The target is a DUF4286 family protein from Paraburkholderia: MKRHALIVFSNPVPGRESEFNEWYSQRHIQDVLEVPGFLSAQRFRLAQDDANAQWQYLAIYEFEAELPEGVLAELFNRAGSARMVLSDAMDMQHYSATPWVAITEKLGANPNPNPNPNPNR

The starting binder is a nanobody (VHH): QVQLQESGGGLVQAGGSLRLSCAASGRTSILFATGWFRQAPGKEREFVAAIFWYLGGTKYVDSVKGRFTISRDNSKNTVYLEMNSLKPEDTAVYYCGARSFYNNDSSDFDPIDYWGQGTQVTVSS

The site spans helices, strands and loops of the target. The binder's CDR1 gathers around target Glu69, with Arg27 forming a salt bridge to it. CDR2 reaches target His28, Leu86, Met90 and Tyr95, while CDR3 meets target Pro68, Leu72, Thr98 and Pro99. All three loops touch target Phe76. Numbering runs sequentially along each chain and follows no antibody scheme.

All structures here are modelled, so every effect on binding is a prediction, not a measurement.

## Mutant 1: D105W

Q: Is D105W, in CDR3, predicted to strengthen binding?

A: No, it appears comparable, and the parent sequence stays. Binder Asp105 has no steady contact, whereas tryptophan lies against target Leu6, Phe76, Ala97, Thr98 and Pro99 and pairs its backbone with Ala97. Binder Phe32 loses target Tyr95. The contacts alone do not explain why so much new packing brings no clear gain.

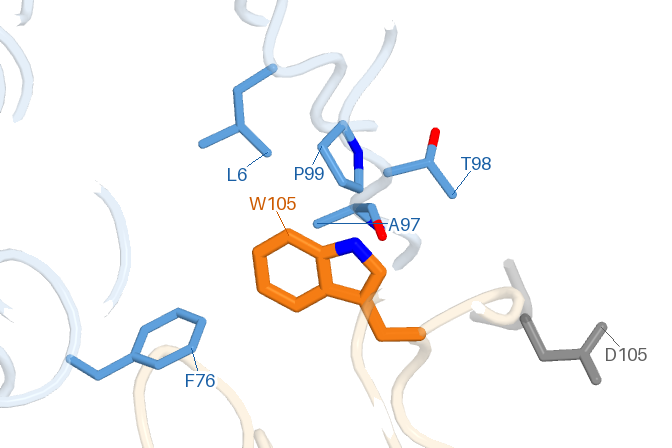
D105W with the old side chain in gray, the new in orange, and target Leu6, Phe76, Ala97, Thr98 and Pro99 in blue. Throughout, dashed lines are the polar contacts of just the one model drawn; the text follows the consensus of the predictions, so the two can differ.

## Mutant 2: Y102R

Q: Does Y102R, in CDR3, make a better or a worse binder?

A: A worse binder, by prediction, so it is dropped. Binder Tyr102 rests on target Pro68 and hydrogen-bonds to Glu69. Arginine holds neither contact, although its charge might seem to suit a glutamate. A nearby opposite charge does not guarantee a salt bridge.

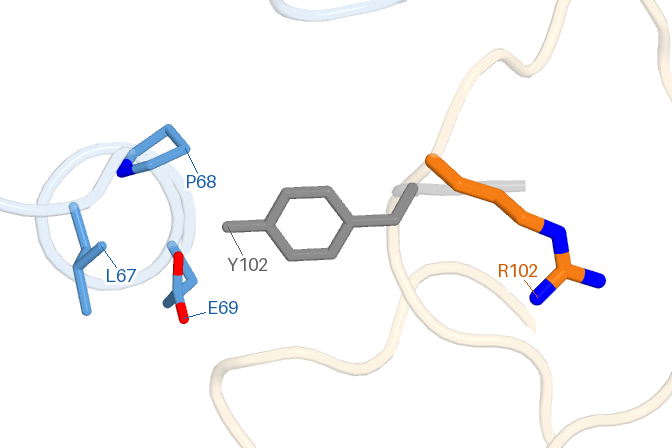
Y102R beside target Leu67, Pro68 and Glu69.

## Mutant 3: S29K + D105W

Q: Where does S29K + D105W belong: stronger binder, weaker binder or no change?

A: Stronger binder, as modelled, and it becomes the parent sequence. In CDR1, Ser29 touches only target Glu69, while the longer, positive lysine also reaches Ala73. Binder Trp105 packs as before and adds target Leu72. Since D105W alone changes little, the lysine probably supplies the gain, by itself or together with the tryptophan.

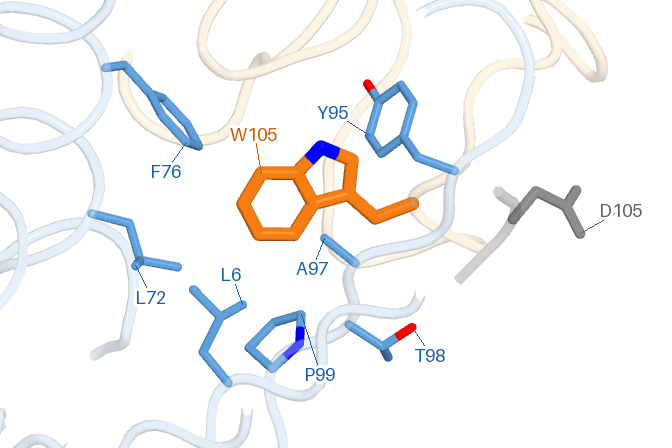
D105W among target Leu6, Leu72, Phe76, Ala97 and Pro99.

## Mutant 4: W105N

Q: Does W105N leave binding unchanged?

A: Yes, predicted binding is about the same, and the parent sequence keeps Trp105. Asparagine gives up the broad hydrophobic packing and only grazes target Ser96, Ala97 and Thr98. New contacts elsewhere, including binder Phe32 with target Tyr95, may compensate. Position 105 again looks tolerant.

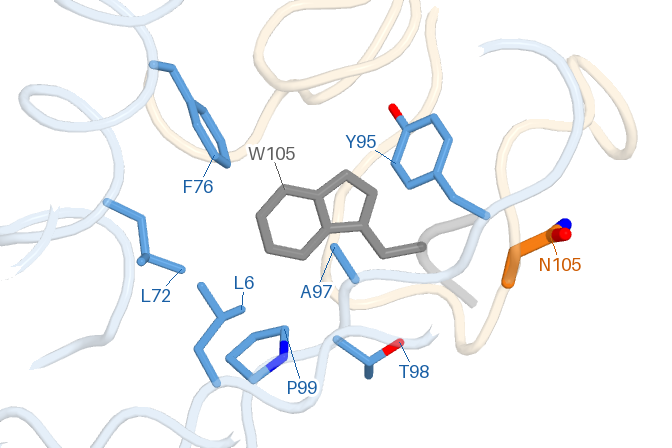
W105N among target Leu6, Leu72, Phe76, Ala97 and Thr98.

## Mutant 5: K29L + S106L

Q: Is the K29L + S106L mutant predicted to bind more strongly?

A: No, it appears to bind far more weakly and is set aside. Binder Lys29 touches target Glu69 and Ala73, and Ser106 in CDR3 skims target Tyr95 and Ser96, but neither leucine finds a lasting partner. The binder shifts, taking its Phe32 and Tyr54 off target Phe76. Losing the charge near Glu69 may matter, though either substitution could be responsible.

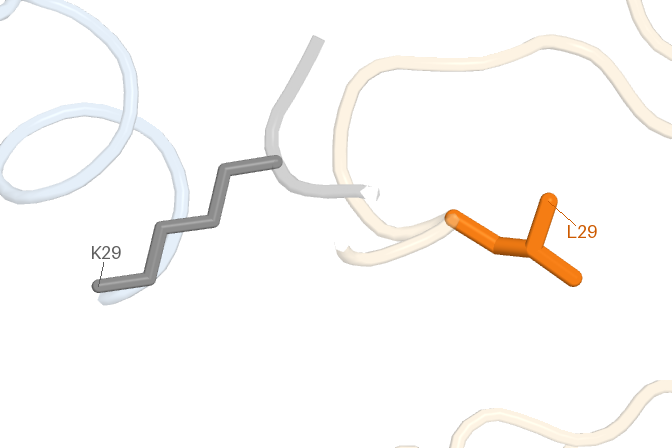
K29L with the old binder laid onto the new pose and no target residue near enough to draw.

## Mutant 6: F101M

Q: Would you expect a better or a worse binder from F101M?

A: A better binder is predicted, and Met101 joins the parent sequence. This CDR3 residue keeps phenylalanine's contacts with target Pro68, Glu69, Leu72 and Phe76 but releases Pro99. Binder Asn104 gains hydrogen bonds to target Ser96 and Thr98. The flexible methionine may preserve hydrophobic packing while letting the loop settle against the target strand.

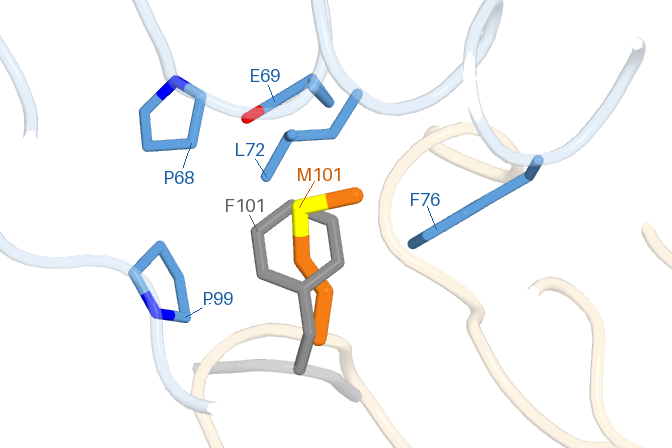
F101M with target Pro68, Glu69, Leu72, Phe76 and Pro99.

## Mutant 7: Y54I + Y102F

Q: How would you sort Y54I + Y102F: stronger, weaker or no change?

A: Much weaker in the prediction, so both tyrosines stay. In CDR2, Tyr54 hydrogen-bonds to target His28 and packs against it, Leu75 and Phe76; isoleucine retains only Phe76. Binder Phe102 still touches target Pro68 and Glu69 but lacks the hydroxyl that bonds to Glu69. Each substitution removes a hydrogen bond, and their costs cannot be separated here.

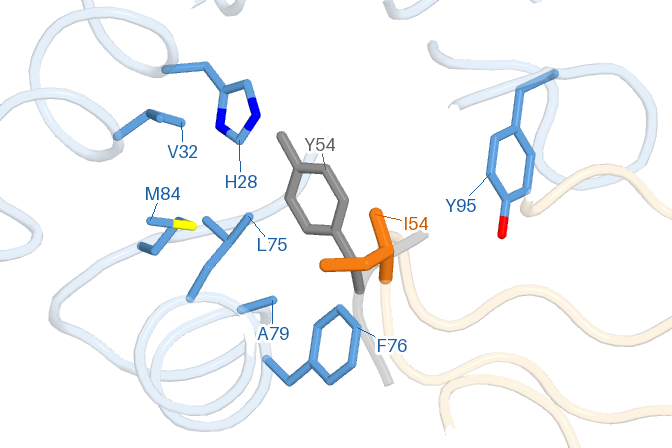
Y54I near target His28, Leu75, Phe76 and Ala79.

## Mutant 8: Y54M

Q: Is binding unaffected by Y54M?

A: No, predicted binding falls sharply, and the parent sequence stands. Methionine keeps target Leu75 and Phe76 and adds Ala79, but loses both packing and hydrogen bonding with His28. The binder's framework residues Arg72 and Asn74 also lose hydrogen bonds to the target. Hydrophobic contact alone seems a poor replacement for tyrosine's ring and hydroxyl.

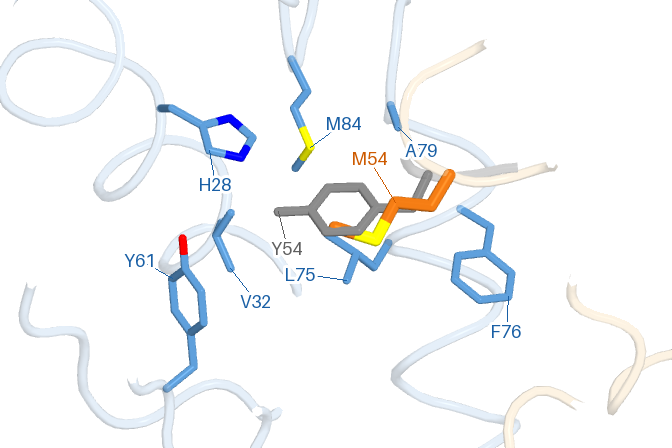
Y54M near target His28, Leu75, Phe76 and Ala79.

## Mutant 9: L55F

Q: Is L55F, in CDR2, predicted to tighten binding?

A: Yes, it appears to bind more strongly, and Phe55 enters the parent sequence. Leucine touches target Met90, Met92 and Tyr95, with a backbone hydrogen bond to Tyr95. Phenylalanine keeps all of these and extends to target Trp23, His28 and Leu86. The larger ring probably fills this mostly hydrophobic pocket more completely.

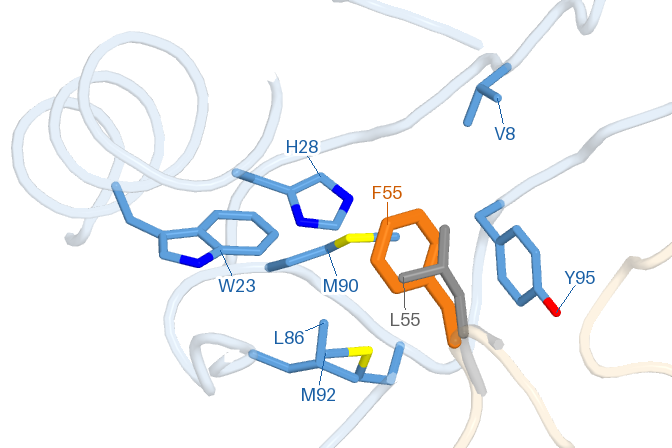
L55F among target Trp23, His28, Leu86, Met90, Met92 and Tyr95.

## Mutant 10: I30P + L31V

Q: Does I30P + L31V, in CDR1, give a better or a worse binder?

A: A far worse binder, as computed, and neither substitution is kept. Proline retains isoleucine's contact with target Glu69 and adds Leu72, while binder residue 31 only brushes target Phe76 either way. However, the binder moves, breaking its Arg27 salt bridge and separating its Phe32 from target Phe76. Proline's constrained backbone may reshape the loop, though valine could contribute.

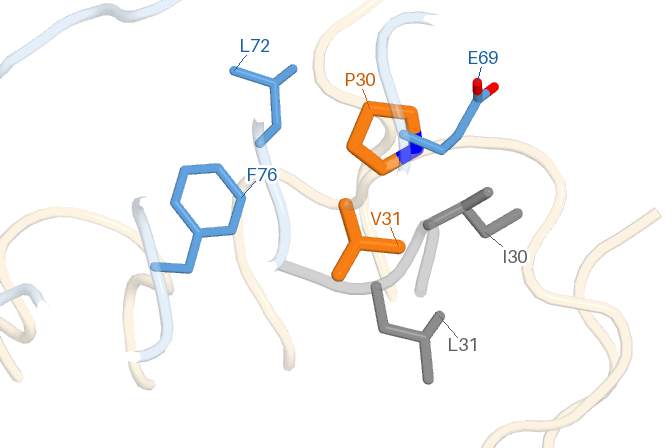
I30P + L31V beside target Glu69, Leu72 and Phe76.

## Mutant 11: K29Y + Y54I

Q: Which bin fits K29Y + Y54I: stronger, weaker or no change?

A: Weaker, by a wide predicted margin, so the parent sequence remains. The mutant cannot be placed reliably on the target, leaving its contacts unknown. It replaces both the lysine beside target Glu69 and the tyrosine bonded to target His28, plausibly weakening two parts of the interface at once.

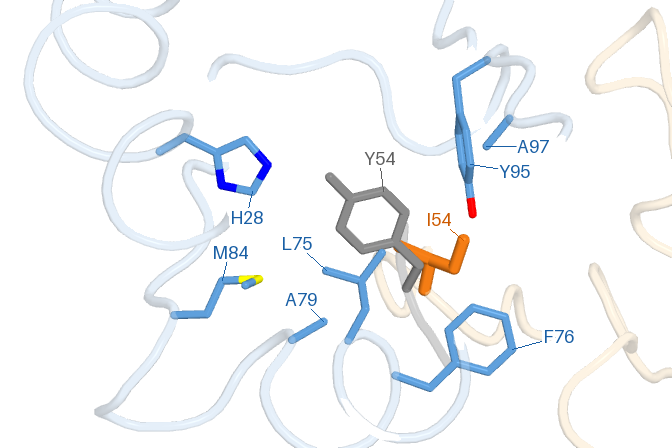
Y54I with target His28, Leu75, Phe76 and Tyr95.

## Mutant 12: Y54W + Y102M

Q: Does Y54W + Y102M leave binding as it is?

A: No, modelled binding drops steeply, and the pair is discarded. Binder Trp54 keeps target Phe76 but trades His28 and Leu75 for Val8, Tyr95 and Ala97. Binder Met102 keeps target Pro68 without the hydrogen bond to Glu69. The new packing apparently cannot replace the tyrosines' polar contacts, although each substitution's share is unknown.

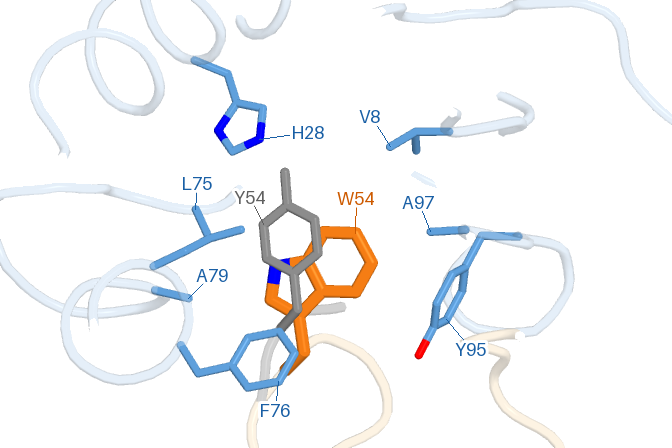
Y54W among target Val8, His28, Phe76, Tyr95 and Ala97.

## Mutant 13: F55N + N103T

Q: Is F55N + N103T expected to bind more strongly?

A: No, it appears much weaker and is not carried forward. No dependable binding arrangement emerges, so only the old contacts offer clues. Binder Phe55 occupies the hydrophobic pocket, whereas Asn103 in CDR3 hardly reaches target Ala97. A small polar residue in that pocket is the likelier cause, but it is not tested alone.

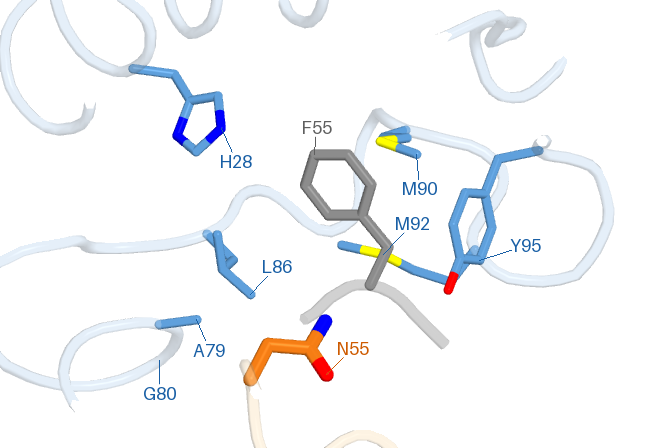
F55N laid onto the earlier design's pose, with target His28, Leu86, Met90, Met92 and Tyr95.

## Mutant 14: F55Y

Q: Is the binder better or worse with F55Y?

A: Worse, by prediction, so Phe55 stays. Tyrosine keeps most pocket contacts, exchanges target Trp23 for Val8 and adds a hydrogen bond to His28. Burying its hydroxyl may cost more in lost hydration or altered fit than that bond returns.

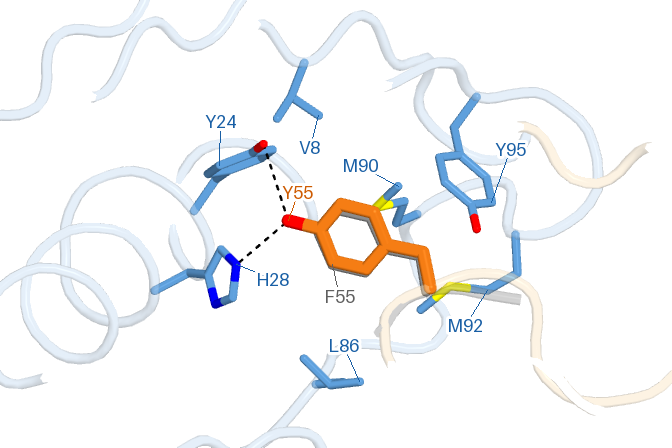
F55Y among target Val8, His28, Leu86, Met90, Met92 and Tyr95.

## Mutant 15: K29L + N104G

Q: Does K29L + N104G count as stronger, weaker or no change?

A: Far weaker, as predicted, and the parent sequence is retained. Leucine loses lysine's contacts with target Glu69 and Ala73. In CDR3, glycine loses asparagine's hydrogen bonds to target Ser96, Thr98 and the Ala97 backbone. The binder repositions and its Arg27 salt bridge breaks. Either substitution could drive this, as both remove polar side chains from the interface.

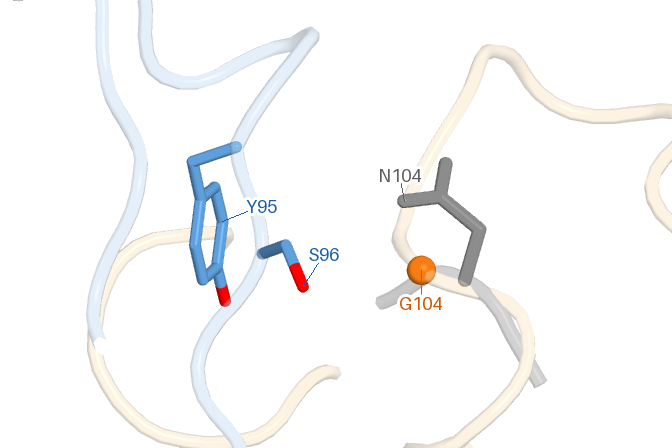
N104G with the old binder laid onto the new pose, beside target Tyr95 and Ser96.

## What this target wants

The best design carries S29K + L55F + F101M + D105W and is predicted to bind far better than the start: QVQLQESGGGLVQAGGSLRLSCAASGRTKILFATGWFRQAPGKEREFVAAIFWYFGGTKYVDSVKGRFTISRDNSKNTVYLEMNSLKPEDTAVYYCGARSMYNNWSSDFDPIDYWGQGTQVTVSS

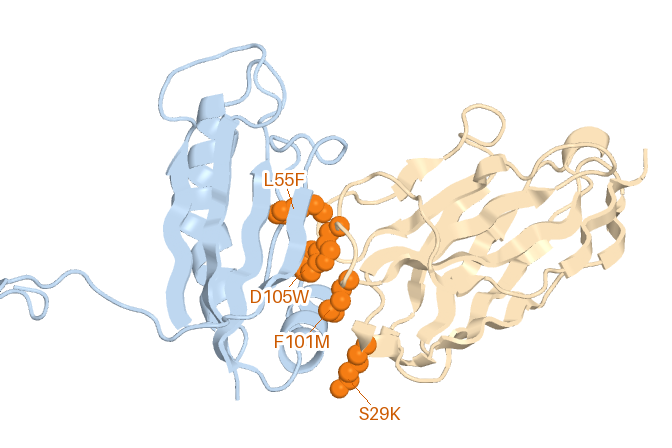
The final complex, with the target pale blue, the binder pale orange and side chains that differ from the start as orange spheres.

The predictions favor two distinct aromatic residues in CDR2. Binder position 54 suits tyrosine, which packs against target Leu75 and Phe76 while bonding to His28. Position 55 suits phenylalanine, whose nonpolar ring fits among target Trp23, Leu86, Met90, Met92 and Tyr95.

Around target Glu69, they favor positive charge from binder Arg27 and Lys29, plus a hydrogen bond from Tyr102. In CDR3, flexible, hydrophobic Met101 is preferred to phenylalanine, and Asn104 bonds to the target strand, though its contribution is never isolated. Binder position 105 appears tolerant despite tryptophan's extensive packing.

The predictions argue against replacing binder Tyr54 or Tyr102 and against adding polarity at 55. With less certainty, because the substitutions come in pairs, they also disfavor leucine or tyrosine at 29, proline at 30 and glycine at 104.